Interviewer: How does a small helical binder grip a surface that mixes aromatic rings with long, positively charged side chains? That is the problem at this site on CoA pyrophosphatase from Rhodospirillales.

The target is: MRDLLKEIFKKQKFNFTEGMGPKSWPISSSRSSKKNLRAAAVLVPILDHNDGMQILLTERTETMSKHPGQIAFPGGAKESIDITPEETALRETKEEIGLPPSKVRVLGRMNSRDTATGYCVMPIVGLITPPVSLKLAPTEVAKVFEIPLTFIMDPKSYALETRQKCGKSHEYYVMPYNEHYIWGLTARILVELGKMLRDA

The starting minibinder is: SRMTLFEFLPEIRITIFILLEHDPADFTAAQIEEGRQLYAEYRANGERLVAEGKLSRAGADYLLDQHAEALQEIERANQ

Modelled complex:
Amino acid sequence: MRDLLKEIFKKQKFNFTEGMGPKSWPISSSRSSKKNLRAAAVLVPILDHNDGMQILLTERTETMSKHPGQIAFPGGAKESIDITPEETALRETKEEIGLPPSKVRVLGRMNSRDTATGYCVMPIVGLITPPVSLKLAPTEVAKVFEIPLTFIMDPKSYALETRQKCGKSHEYYVMPYNEHYIWGLTARILVELGKMLRDA
Amino acid sequence: SRMTLFEFLPEIRITIFILLEHDPADFTAAQIEEGRQLYAEYRANGERLVAEGKLSRAGADYLLDQHAEALQEIERANQ
Repeated sequence: MRDLLKEIFKKQKFNFTEGMGPKSWPISSSRSSKKNLRAAAVLVPILDHNDGMQILLTERTETMSKHPGQIAFPGGAKESIDITPEETALRETKEEIGLPPSKVRVLGRMNSRDTATGYCVMPIVGLITPPVSLKLAPTEVAKVFEIPLTFIMDPKSYALETRQKCGKSHEYYVMPYNEHYIWGLTARILVELGKMLRDA
Repeated sequence: SRMTLFEFLPEIRITIFILLEHDPADFTAAQIEEGRQLYAEYRANGERLVAEGKLSRAGADYLLDQHAEALQEIERANQ
């Protein structure tokens, strides 16, 4: 599995210097410049446990509620001090769950995704060797949980749902795991990673 | 109708995505009116969920403002 992950991102020809250099972000297309999308990055944290690889996910805190919040990767919006998407993803992950950047081996980037809410999100895949000590920021993250890498590789783990509103339709992935309802962008990133692993 | 938090969050977010992903000029008057009716429904649910302590004021305001802004853009494109 570890060698497969490294090979996948090598085959995608990670060009952090040429196409996506340290100072460049994925939304530099002039045809899309009419949209003022805010740059953001998330970490896709893969824990290399002895008994199988797991993906770490967060459940967002709702300060006035005990109900489960949105399931998301750790991450956030670009700040002025961030030169690269990797810096954004790692800074936000440290802030939200206390994972030091030094514990993360960056493997590569997945394709960026524009959100309807005005963000362009760059997923950063990182490999982490347990054990790690986490310190959750309780104003941001209620809890963390792990899902098996083999779970996202199974096409039966998710479905494509469709909703129609205002005479239009929207398709989105859902990926239920135990009590966790994973959907939207988070589910889409997991589904795409699962496809990359199956097709390798 | 009355929604739980678990129902409300996907419903309002999916509606916002639909309003933002399509060309604003491609909505009919009837479709725009549906968007206004959904906004009224989600506003009522969001206010109630805040009052029940199940949803933060900041979270409700953020989602409702995104919905209203998406509708305003569509309304401008169809003037």

Designer: Every structure and outcome here is computed, not measured. The binder's first helix lies across the target's Y172, W183 and H170, while the following loop and second helix meet the target's K165 to K168.

Interviewer: Does I14R/Y62R weaken or strengthen binding?

Designer: It weakens predicted binding sharply. The binder's I14, in helix 1, sits against the target's R163, H170, Y172 and W183, while its Y62, in helix 3, has no stable contact. The mutant cannot be placed reliably. Burying a positive charge near R163 is a plausible cause, though neither mutation is isolated.

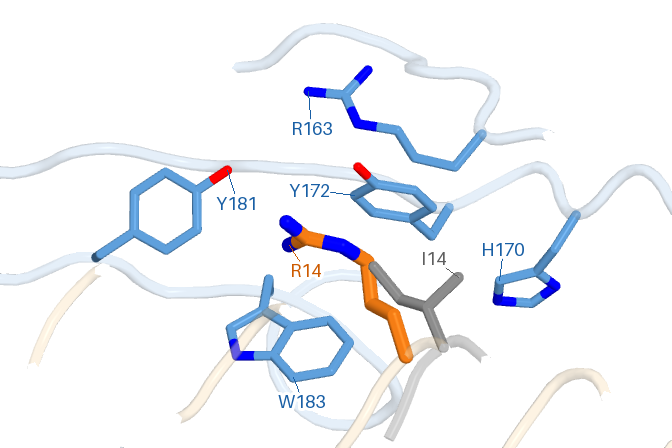
I14R near the target's R163, H170, Y172 and W183, with the old side chain gray, the new one orange and target residues blue. Each close-up shows one of several predicted models, with close polar atoms joined by dashes; the text follows the consensus of the predictions, so the two can differ.

Interviewer: Can P10F/T15D out-bind the starting design?

Designer: Yes, it is predicted to, and both helix 1 mutations are kept. P10 reaches only the target's W183, whereas phenylalanine also meets R163, Y172 and Y181. D15 settles against the target's K165, which threonine only grazes. A ring among rings and an acid beside a lysine could each help.

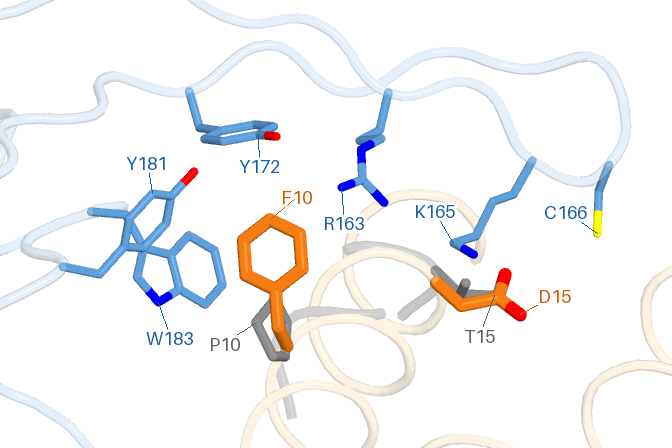
P10F/T15D with the target's R163, K165, Y172, Y181 and W183.

Interviewer: Would one expect F17I/Q31D to bind less well than the best design so far?

Designer: No, better binding is expected, and both are carried forward. In helix 1, I17 keeps phenylalanine's contacts with the target's H170 and W183 and trades T117 for A116. In helix 2, D31 stays against the target's C166, leaves G167 and forms a salt bridge with K168. That charge pair may contribute, but the mutations share the credit.

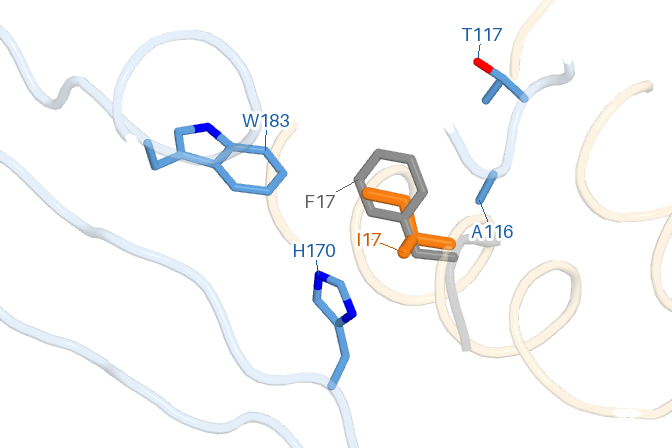
F17I with the target's A116, T117, H170 and W183.

Interviewer: Is E21K/L38D/L63I stronger or weaker?

Designer: Neither; predicted binding is steady, so it is not adopted. Despite its reversed charge, K21 in helix 1 still hydrogen-bonds to the target's H170. D38 in helix 2 gains a salt bridge to the target's K165, but the binder's E11 loses its own, perhaps cancelling the benefit. In helix 3, I63 gives up a faint touch on the target's P68.

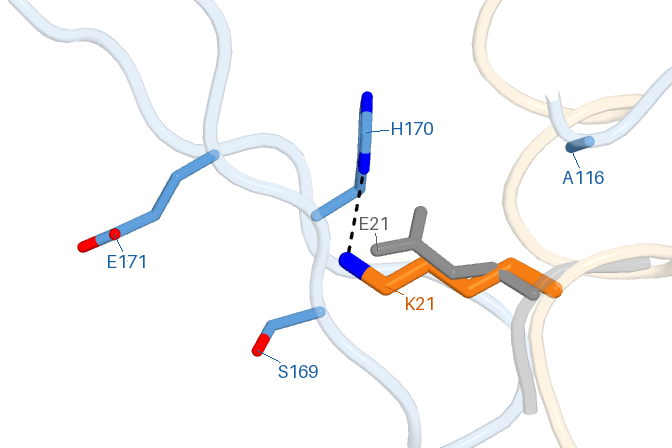
E21K near the target's A116, S169 and H170.

Interviewer: Can D26W/F27N beat the best design so far?

Designer: No, it falls far short in the predictions. Both lie in the loop after helix 1. D26 makes a backbone hydrogen bond to the target's K168, which tryptophan scarcely reaches. F27 rests against the target's C166 and K168, while asparagine offers only a hydrogen bond to K168. Losing an acid and a nonpolar cover near that lysine may both hurt.

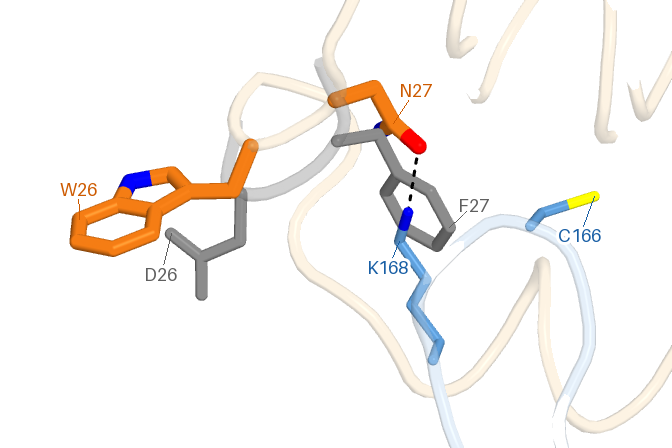
D26W/F27N with the target's C166 and K168.

Interviewer: Would you anticipate weaker binding from I18W/F27W/K54Q?

Designer: Yes, much weaker binding is predicted. I18, in helix 1, fits among the target's K165, K168 and H170, but tryptophan retains only H170, suggesting it is too bulky. In the loops, W27 preserves phenylalanine's contacts, and Q54 loses just a marginal approach to the target's E62 and T63. Position 18 is thus the main suspect.

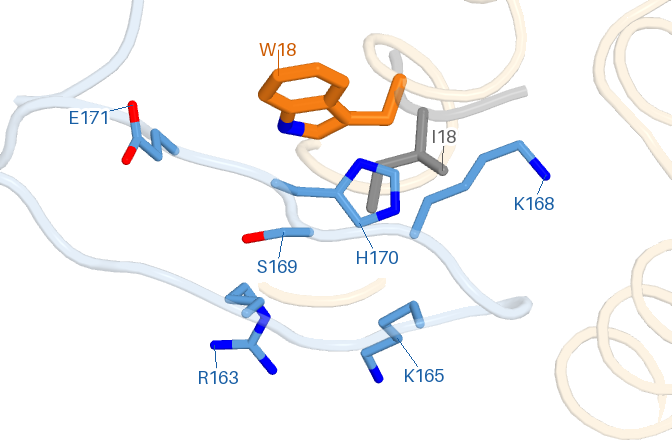
I18W with the target's K165, K168 and H170.

Interviewer: Does T4S/E21D weaken or strengthen binding?

Designer: Neither, by prediction, and it is left aside. Position 4, near the binder's N-terminus, has no lasting contact either way. The shorter D21 loses the hydrogen bond to the target's H170 and touches A116 instead, so that bond seems dispensable.

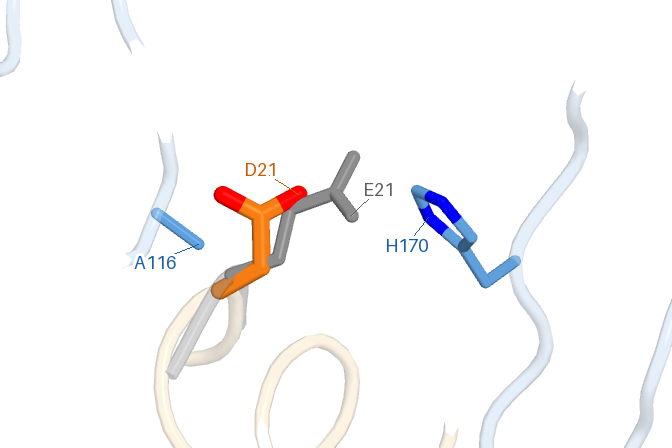
E21D with the target's A116 and H170.

Interviewer: Can H22L/D31M bind more tightly than the best design so far?

Designer: No, it is predicted to be far weaker. In the loop after helix 1, leucine keeps H22's contact with the target's K168 but loses its hydrogen bond to the S169 backbone. M31 touches K168 but cannot form a salt bridge, and the binder's D26 loses its bond to that lysine too. Nonpolar contact seems a poor substitute for these polar links.

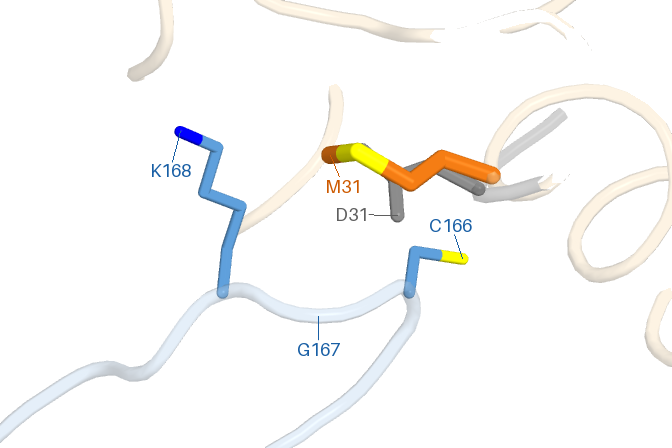
D31M with the target's C166, G167 and K168.

Interviewer: Would one expect F6A/H22Y to bind less well?

Designer: No, comparable binding is expected, and the best design so far stands. In helix 1, A6 gives up phenylalanine's contact with the target's Y181. Y22 preserves histidine's contact with K168 and hydrogen bond to S169 on the target, which may explain why it is tolerated.

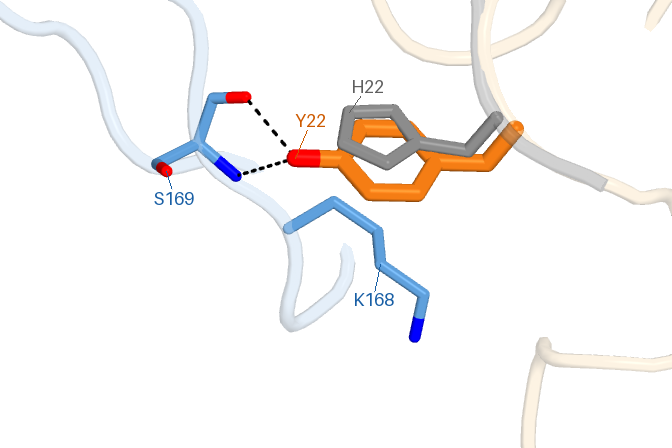
H22Y with the target's K168 and S169.

Interviewer: Does G35A/L55I/H67F weaken or strengthen binding?

Designer: It strengthens predicted binding, and all three are kept. Their own contacts don't explain it. Position 35, in helix 2, still only brushes the target's C166. The loop residue I55 leaves the target's P68 and skims E62, and the binder's position 67, in helix 3, remains without a stable contact. Elsewhere, the binder's E11, D15 and I18 engage the target's R163, while its E11 and Y42 lose bonds to K165. Alanine may stabilize helix 2, but that is conjecture.

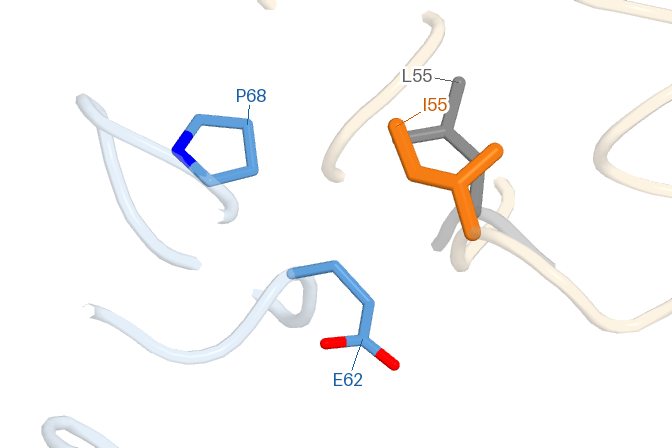
L55I with the target's E62 and P68.

Interviewer: Can R13Y/D31M out-bind this new best design?

Designer: No, it falls short in the modelling. R13, in helix 1, hydrogen-bonds to the backbone of the target's H67 and P68. Tyrosine stays against Q70 and W183 but loses those bonds. M31 again forfeits the K168 salt bridge. Both methionine mutants fare worse, which suggests the acid matters, though each carries another mutation.

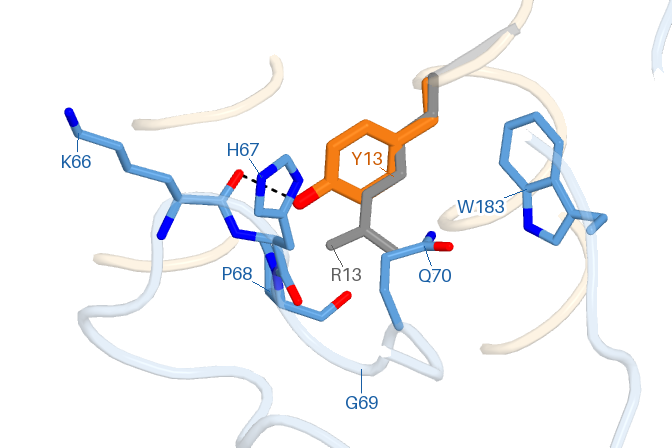
R13Y with the target's H67, P68, Q70 and W183.

Interviewer: Would you anticipate weaker binding from E11R/I17L/I18Q?

Designer: Yes, a large drop is predicted. All three are in helix 1. R11 replaces a salt bridge to the target's R163 with a like charge close by. L17 keeps the target's H170 but loses A116 and W183. Q18 gains hydrogen bonds to the backbone of the target's K165 and K168 but leaves R163. Repulsion and poorer nonpolar fit probably outweigh the new bonds.

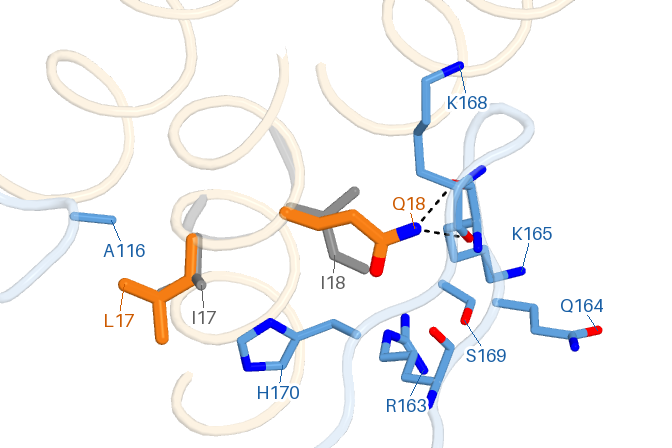
I17L/I18Q with the target's A116, R163, K165, K168 and H170.

Interviewer: Is D15Y/G59H stronger or weaker?

Designer: Far weaker, the predictions say. Y15 lies against the target's R163 and K165 but loses the salt bridge to R163. In helix 3, G59 hardly meets the target, whereas histidine hydrogen-bonds to the backbone of its E62, T63 and M64. Meanwhile the binder's I14 loses H170 and its I17 loses W183, so the added bulk may be levering helix 1 out of place.

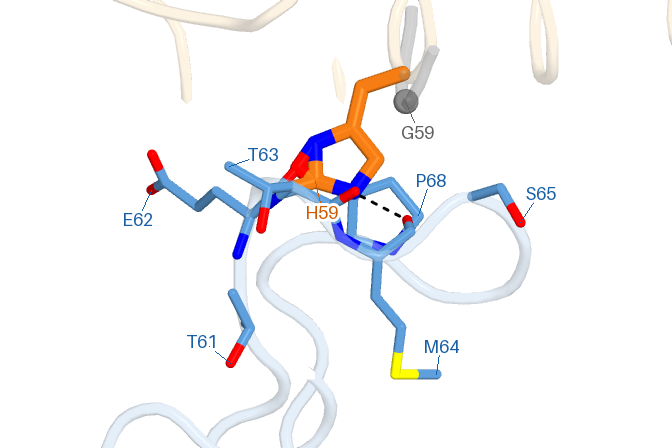
G59H with the target's E62, T63, M64 and P68.

Interviewer: Can F10I/Y62F out-bind the best design so far?

Designer: No, it ties in the predictions and is not kept. I10 retains the target's Y181 and W183 but loses Y172, and the binder's F62 loses tyrosine's contact with the target's K66. Position 10 apparently can do without a ring.

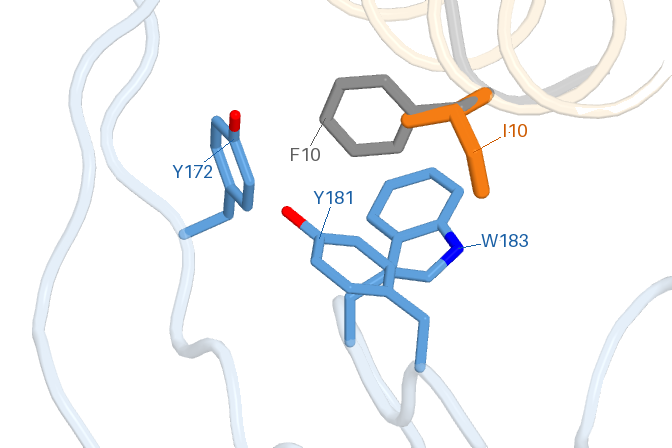
F10I with the target's Y172, Y181 and W183.

Interviewer: Would one expect E11D/L20A/L38F to bind less well?

Designer: Yes, weaker binding is expected. D11 keeps the salt bridge to the target's R163, and F38 adds C166 to leucine's contact with K165. But L20, in helix 1, covers the target's A116 and T117, while alanine only grazes A116. That lost cover is a plausible cause, although the binder's D15, I17 and L63 also shed contacts.

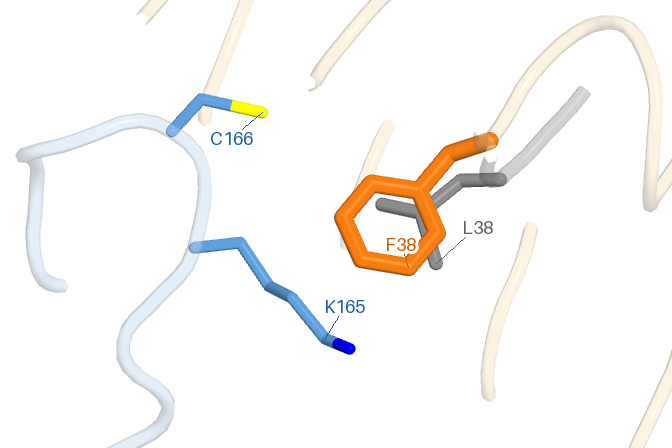
L38F with the target's K165 and C166.

Interviewer: Which design is best overall?

Designer: The one carrying P10F/T15D/F17I/Q31D/G35A/L55I/H67F. It has a confidently modelled interface and is predicted to bind far better than the start.

Its sequence is: SRMTLFEFLFEIRIDIIILLEHDPADFTAADIEEARQLYAEYRANGERLVAEGKISRAGADYLLDQFAEALQEIERANQ

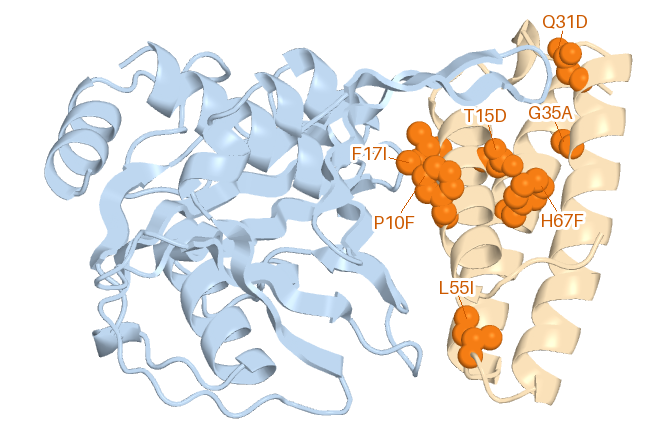
The final complex, with the target pale blue, the binder pale orange and side chains that differ from the start as orange spheres.

Interviewer: What does this target want from a binder?

Designer: The predictions favor a nonpolar helix face bordered by acids, though the mutations are always judged in groups. On the binder, that means phenylalanine or isoleucine at 10, isoleucines at 14, 17 and 18, and leucine at 20, covering the target's aromatic patch and its neighbors. E11 and D15 pair with the target's R163, and D31 with its K168, which the binder's D26 and F27 also hold. The binder's R13 bonds to the target's backbone, while position 21 is forgiving.

The predictions disfavor positive charge near the target's R163, large rings at binder positions 18 and 59, and trading salt bridges for nonpolar contact.